Q: What chemical problem does this site on the Asp/Glu/hydantoin racemase from Pseudomonas sp. LP_7_YM pose?

A: An antibody Fv must cover helices and an adjoining loop where acids, arginines and glutamines mingle with hydrophobic side chains. Polar groups that lose their water need new partners. All structures and binding outcomes here are model predictions, not measurements.

Q: The target is: MEQIGLIGGVSWVSTMEYYRRLNLIAQAAGRHSSAKIIMHSLNFCEILKFQQEGDEEGEFQILIQAATELERSGATKLLICSNTTSNTCDRLESQLSIPVINIIDATVSAIQPFRVQAYWFVRNEVCDGTRFLY

The starting Fv, numbered sequentially along each chain, is: VH: QVQLVQSGAEVKKPGASVKVSCKASGYTTTKLIMNWVRQAPGQGLEWMGNIMTSSGSTNYNEKFKNRVTMTRDTSTSTVYMELSSLRSEDTAVYYCARDKHLAFGYWGQGTLVTVSS VL: DIVMTQSPDSLAVSLGERATINCKSSQSLFDSASGNNLLTWYQQKPGQPPKLLIYWASYRASGVPDRFSGSGSGTDFTLTISSLQAEDVAVYYCQNYYKNTSTFGGGTKVEIK

In silico complex, binder last:
């Protein structure tokens, strides 16, 4: 069972956009399909403080707490909606049993297989028996 | 199945070096932090250092910093710990352990290194 | 370096009785960023590698029986075995792990009385 653990809130505006994109990908499977998501929305101010101070350990500790909670809640992959460094993402993945994807870096390749077919042609697919037209 | 399999026991003379290997298998990620811990006969556990397999970045216990080198081979999912200038007090079982949730959840079987003249 | 002090050095407990092991750190292991106490407990039986029991002071690792529990915060931590069984005869170690470095306590040997 695929369930996305989403770490967001850095910023909440960008998180809204990636939430939207994830659901558009899921919609490719049917008109009313949506993404199965557990979200941990961080307080941007707390992360920003550690980033401004160059405190990589503080940032990591916030992230590992959120990531571990999502893993325990049944997330099968972890998506991070922030400008977290690749070193920090690698360190985070090392601590978990699920893969960690920085959604900002991976968005184009994750979406492109469905971009043309998913949005324009899914309009005729129905997950609950209701058909949609243009 | 998640496994850490270490190289076999070694007998060394004082002043020599030893290189112990630890092969990881059954993991869903190739991005691991591997720790090395030793235990002298009848003694407690002593952390020696770790290596991040994706970058090769290392952190060593100050006690061993001048004598230990940790390396990895990403193509074989294997990490190595080399201890140089061996002394009799380096006789110990050497363990590799995978770091997960900031704890060592998976351990190798251990490698006995005996240092004697 | 953080010094980890375990007490007692050895402990004899009757089958079915409660065993209590203490660990004291020279510095607080509470991490304000995560809200976790970064303290880990291990069990080691003769001829075997250590086995993870408890992480973050109180979280039981997968497959660890309910009779094992961890408690405490800051500098003072406790491992409790609520009803000692024969297979629980082992040496128990506490560990701190912070900023990618670690130290272990000296160990507590648990025996059946």
């Amino acid at each position: 069972m695929e369930q996305i653990g989403l770490i967001g809130g850095v910023s909440w505006v960008s998180t809204m956009e990636y939430y939207r994109r994830l659901n558009l990908i899921a919609q490719a499977a049917g008109r009313h399909s949506s993404a199965k998501i557990i979200m941990h929305s961080l307080n941007f101010c707390e992360i920003l403080k550690f980033q401004q101070e160059g405190d990589e350990e503080g940032e990591f500790q916030i992230l590992i707490q959120a990531a571990t909670e999502l893993e325990r809640s049944g997330a099968t992959k972890l998506l991070i909606c922030s400008n977290t460094t690749s070193n920090t993402c690698d360190r985070l993945e090392s601590q978990l049993s699920i893969p960690v994807i920085n959604i900002i870096d991976a968005t184009v390749s994750a979406i492109q297989p469905f971009r043309v077919q998913a949005y324009w042609f899914v309009r005729n697919e129905v997950c609950d028996g209701t058909r949609f037209l243009y | 199945q998640v496994q850490l399999v270490q190289s076999g026991a070694e007998v060394k003379k004082p002043g020599a070096s030893v290189k112990v290997s630890c092969k990881a298998s059954g993991y869903t990620t190739t991005k691991l932090i591997m720790n090395w811990v030793r235990q002298a006969p009848g003694q407690g556990l002593e952390w020696m250092g770790n290596i991040m397999t994706s970058s090769g970045s290392t952190n060593y216990n100050e006690k061993f910093k001048n004598r230990v080198t940790m390396t990895r081979d990403t193509s074989t999912s294997t990490v190595y710990m080399e201890l140089s200038s061996l002394r009799s007090e380096d006789t110990a079982v050497y363990y590799c352990a995978r770091d997960k949730h900031l704890a060592f959840g998976y351990w190798g079987q251990g490698t006995l290194v005996t240092v004697s003249s | 370096d953080i010094v980890m002090t375990q007490s007692p050095d050895s402990l004899a407990v009757s089958l079915g009785e409660r065993a209590t092991i203490n660990c004291k750190s020279s510095q607080s292991l509470f991490d304000s960023a995560s809200g976790n106490n970064l303290l880990t407990w291990y069990q080691q039986k003769p001829g075997q590698p250590p086995k993870l029991l408890i992480y973050w002071a109180s979280y039981r690792a997968s497959g660890v029986p309910d009779r094992f529990s961890g408690s405490g915060s800051g500098t003072d931590f406790t491992l409790t075995i609520s009803s000692l069984q024969a297979e629980d005869v082992a040496v128990y170690y506490c560990q701190n792990y912070y900023k990618n470095t670690s130290t272990f306590g000296g160990g507590t040997k648990v025996e059946i009385k």

Light-chain N36 hydrogen-bonds to the target's Q65. True or false: with N36R, predicted binding is weaker than for this starting incumbent.

A: True, far weaker. The model cannot place the variant reliably. Arginine is probably too long for a spacing that suits a short amide.

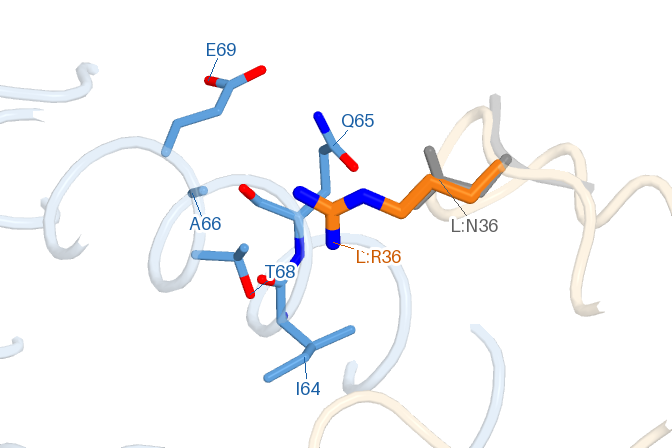
Light-chain N36R overlaid on the earlier pose near target I64, Q65 and T68, with the old side chain gray, the new one orange and target residues blue. Dashes in these pictures mark polar contacts in a single prediction; the discussion ignores those that don't recur across predictions.

Q: Heavy-chain D99 hydrogen-bonds to the target's Q95. Is D99Y expected to keep, gain or lose binding?

A: It is expected to lose a great deal, and no dependable pose emerges. A bulky ring presumably cannot reproduce the compact carboxylate's bond.

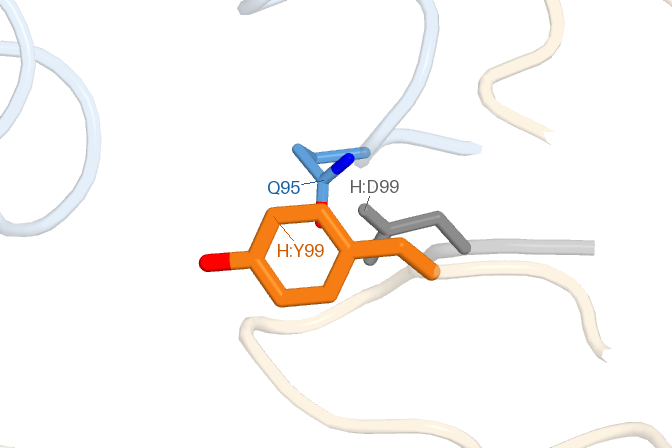
Heavy-chain D99Y with target Q95.

Q: Heavy-chain L102 rests against target F60, and its backbone bonds to Q95. Estimate whether L102I improves, impairs or maintains binding.

A: It is predicted to impair it. Both contacts persist, and light-chain A33 and K99 add contacts with target I62 and E57, so the contacts don't explain the loss. Isoleucine's earlier branching may fit less comfortably.

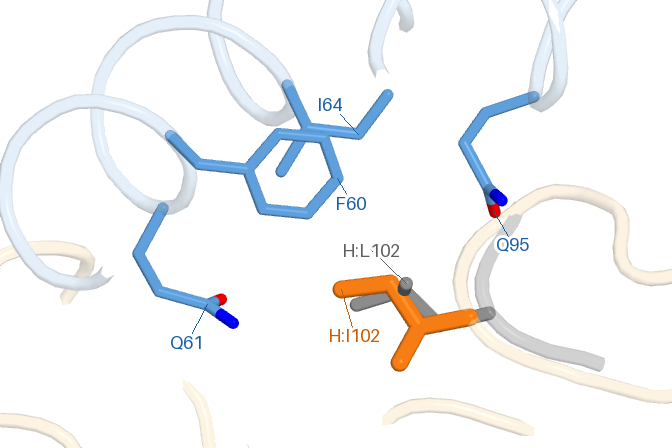
Heavy-chain L102I with target F60, Q61, I64 and Q95.

Q: Light-chain S34 lies against target Q61. Would swapping the incumbent for S34R improve our hit?

A: No, the prediction is a large setback, with no trustworthy placement. There is probably too little room against this helix for arginine.

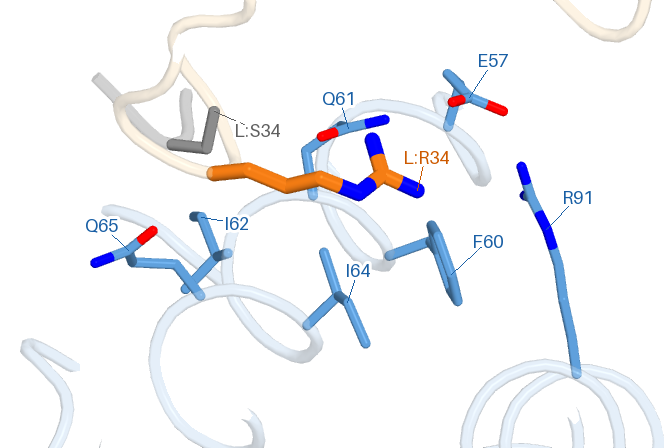
Light-chain S34R overlaid on the earlier pose near target F60, Q61 and Q65.

Q: Heavy-chain M52 leans on target D90 and R91. Hypothetically, would M52F make binding worse or better?

A: Worse, the model predicts, and the pose becomes uncertain. A rigid ring may not follow the surface as flexible methionine does.

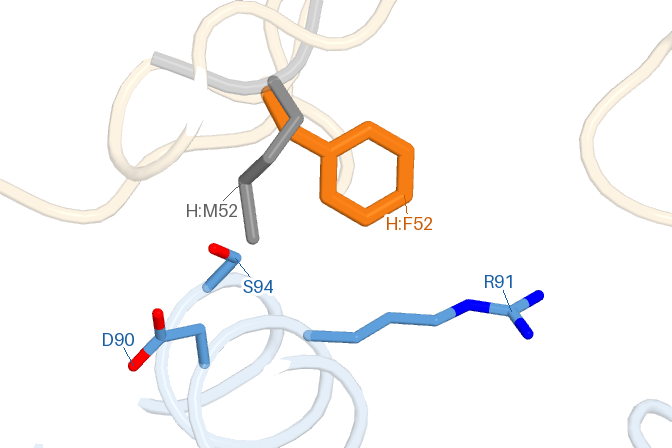
Heavy-chain M52F with target D90, R91 and S94.

Q: Back at heavy-chain L102, beside target F60 and Q95, evaluate the effect of L102S on affinity.

A: Predicted affinity falls sharply, with no settled pose. Serine would leave F60 poorly covered. With isoleucine also losing, both leucine's greasy bulk and its shape seem to matter.

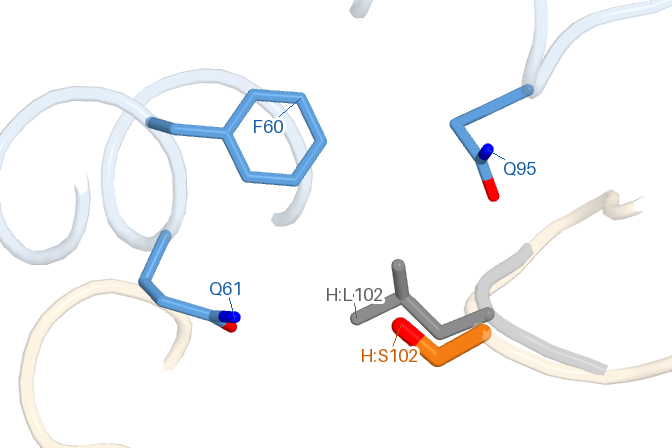
Heavy-chain L102S overlaid on the earlier pose near target F60, Q61 and Q95.

Q: Heavy-chain K31 lies along target D90 and E93, forming salt bridges with both. True or false: K31Y weakens predicted binding.

A: True, greatly, and the model finds no convincing arrangement. Neutral tyrosine cannot balance those acids, which is the likely cause.

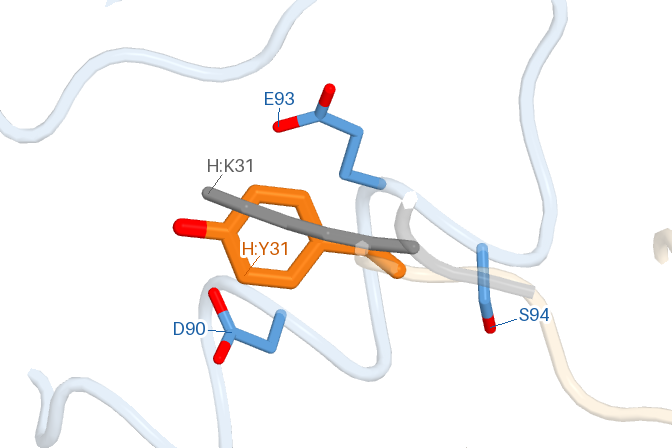
Heavy-chain K31Y overlaid on the earlier pose near target D90, E93 and S94.

Q: Heavy-chain M52 still touches target D90 and R91. Is M52N expected to keep, gain or lose binding?

A: A heavy loss is expected, again without a reliable pose. Asparagine is short and polar, phenylalanine broad and stiff, so the position seems to prefer a slender, pliable hydrophobe.

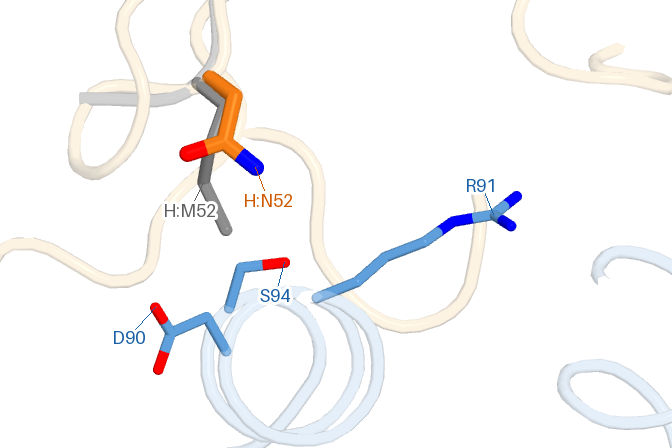
Heavy-chain M52N overlaid on the earlier pose near target D90, R91 and S94.

Q: Light-chain S102 makes no lasting contact with the target. Estimate whether S102T improves, impairs or maintains binding.

A: It is predicted to improve it, and becomes the incumbent. Threonine also stays off the target, but heavy-chain D99 and L102 now nestle against Q95, while light-chain Y98 leaves E57. The extra methyl may act indirectly by adjusting the loops.

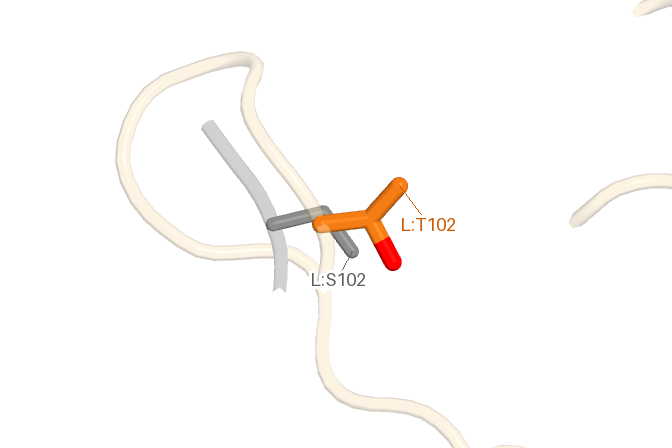
Light-chain S102T, with no target residue close enough to draw.

Q: Light-chain D31 sits against target Q61. Would swapping the incumbent for D31N improve our hit?

A: Yes, it is a predicted improvement and is carried forward. Asparagine makes the same contact. Shedding a negative charge plausibly helps beside an acidic stretch of the target that includes E57.

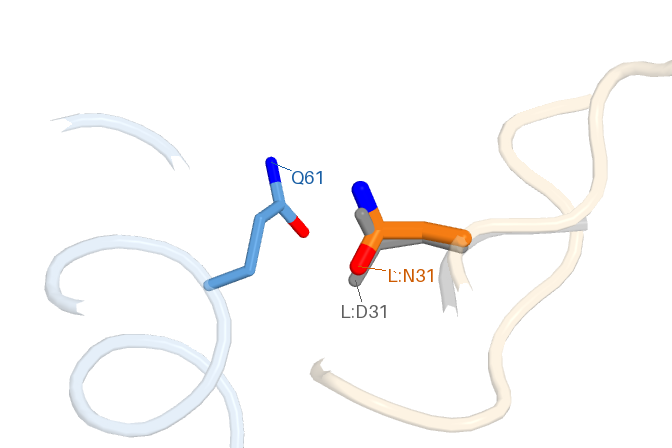
Light-chain D31N with target Q61.

Q: Heavy-chain T29 hydrogen-bonds to target E93. Hypothetically, would T29K make binding worse or better?

A: Neither, by prediction, so the incumbent stays. Lysine bonds to the backbone of target E93 and L96, while heavy-chain R98 loses its bond to the S94 backbone. The changes may simply cancel.

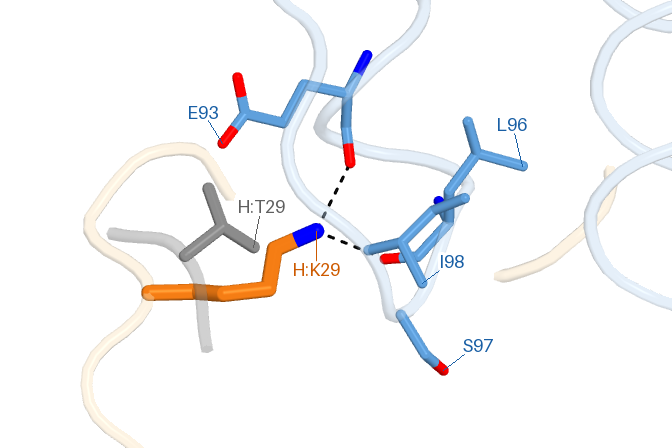
Heavy-chain T29K with target E93, L96, S97 and I98.

Q: Heavy-chain K100 hydrogen-bonds to target S97. Evaluate the effect of K100L on affinity.

A: Predicted affinity increases, making this the incumbent. Leucine settles against target L96. The light-chain R60 backbone gains a bond to target R72, and the heavy-chain H101 backbone loses one to Q95. Covering hydrophobic surface is probably worth more here than an exposed hydrogen bond.

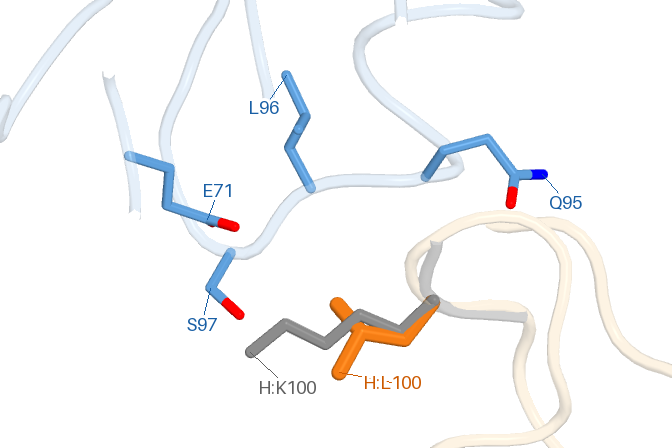
Heavy-chain K100L with target E71, Q95, L96 and S97.

Q: Heavy-chain A103 only grazes target Q95. True or false: A103P leaves predicted binding weaker than the incumbent's.

A: True, much weaker, with no credible pose. Proline restricts the backbone and removes its amide hydrogen, which could distort the CDR-H3 loop that holds Q95.

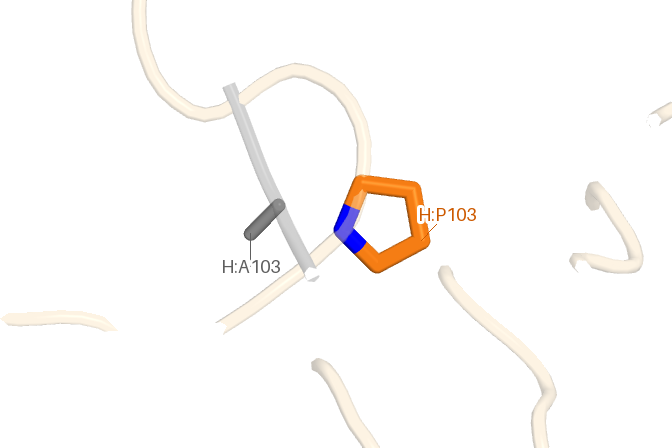
Heavy-chain A103P, with no target residue close enough to draw.

Q: Light-chain N100 has no regular target partner. Is N100Y expected to keep, gain or lose binding?

A: It is expected to keep it, and is not adopted. Tyrosine reaches target R91, but this apparently peripheral contact brings no clear benefit.

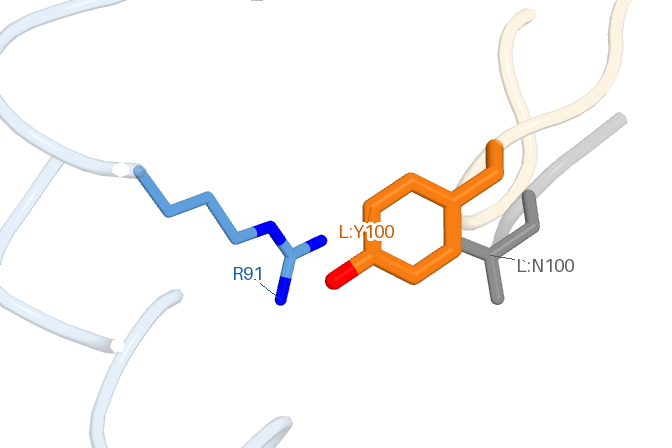
Light-chain N100Y with target R91.

Q: Heavy-chain L100 now touches target L96. Estimate whether L100E improves, impairs or maintains binding.

A: It is predicted to impair it. Glutamate restores the bond to S97, and heavy-chain H101 regains its backbone bond to Q95. However, the L96 contact goes and a negative charge sits near target E71, which together probably outweigh those bonds.

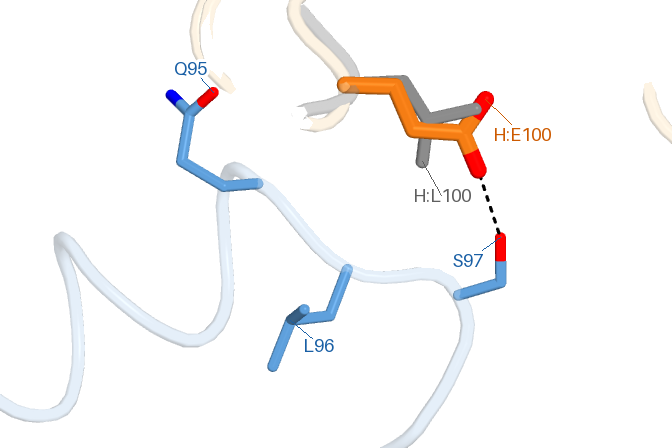
Heavy-chain L100E with target Q95, L96 and S97.

Q: Light-chain K99 has no steady hold on the target in the incumbent. Would swapping to K99N improve our hit?

A: No, the predicted change is lateral, so lysine stays. Asparagine finds no partner either, suggesting that this side chain contributes little.

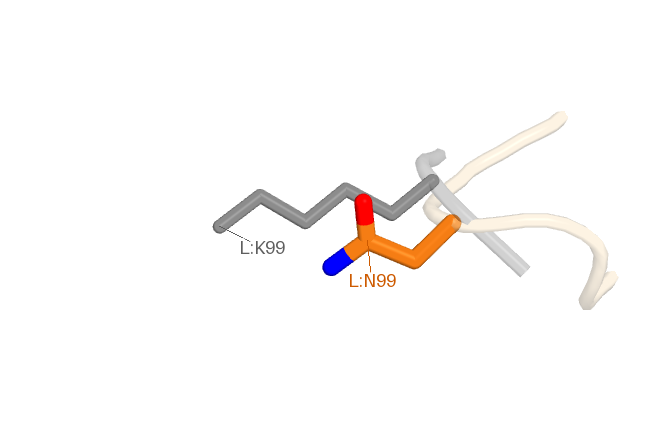
Light-chain K99N, with no target residue close enough to draw.

Q: Heavy-chain A103 still just brushes target Q95. Hypothetically, would A103S make binding worse or better?

A: Neither, in the model, and alanine stays. Serine touches Q95 just as lightly. Unlike proline, it presumably leaves the loop's backbone undisturbed.

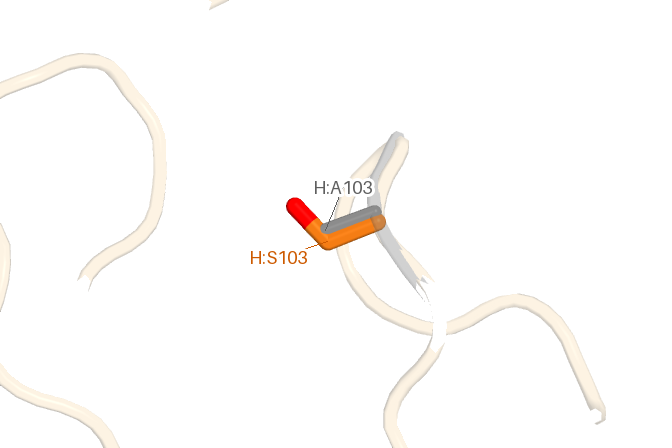
Heavy-chain A103S, with no target residue close enough to draw.

Q: Which design is best overall?

A: The one combining light-chain S102T+D31N with heavy-chain K100L. It is predicted to bind far better than the start, with a confidently modelled interface. Its sequence is: VH: QVQLVQSGAEVKKPGASVKVSCKASGYTTTKLIMNWVRQAPGQGLEWMGNIMTSSGSTNYNEKFKNRVTMTRDTSTSTVYMELSSLRSEDTAVYYCARDLHLAFGYWGQGTLVTVSS VL: DIVMTQSPDSLAVSLGERATINCKSSQSLFNSASGNNLLTWYQQKPGQPPKLLIYWASYRASGVPDRFSGSGSGTDFTLTISSLQAEDVAVYYCQNYYKNTTTFGGGTKVEIK

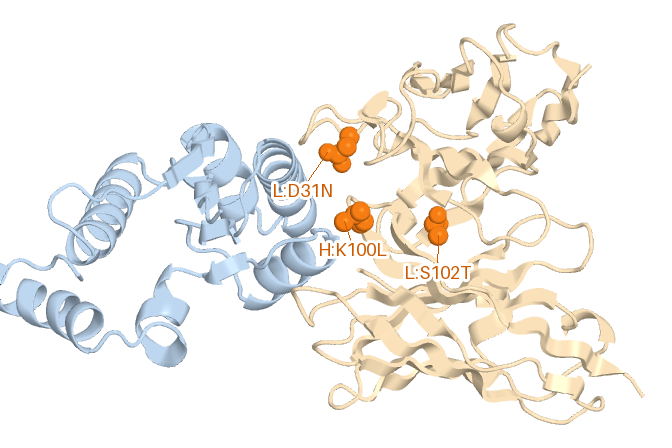
The final complex, with the target pale blue, the binder pale orange and side chains that differ from the start as orange spheres.

Q: What does this target want from a binder?

A: The predictions favor a heavy chain that surrounds target Q95, with aspartate at 99 and backbone bonds from H101 and L102. Leucine is preferred at heavy-chain 102 against F60 and at 100 against L96. Heavy-chain K31 supplies positive charge for D90 and E93, and position 52, which ends up against S94, prefers flexible methionine.

On the light chain, they favor compact, neutral polar residues facing Q61 and Q65, namely N31, S34 and N36, plus threonine at 102, away from the target. Light-chain Y55, W56 and Y59 cover the helix from I64 to R72, though no substitution tests them.

The predictions argue against arginine at light-chain 34 or 36, and against aromatic rings at heavy-chain 31, 52 or 99. They also disfavor short polar residues at heavy-chain 52 or 102, isoleucine at 102, an acid at 100 and proline at 103.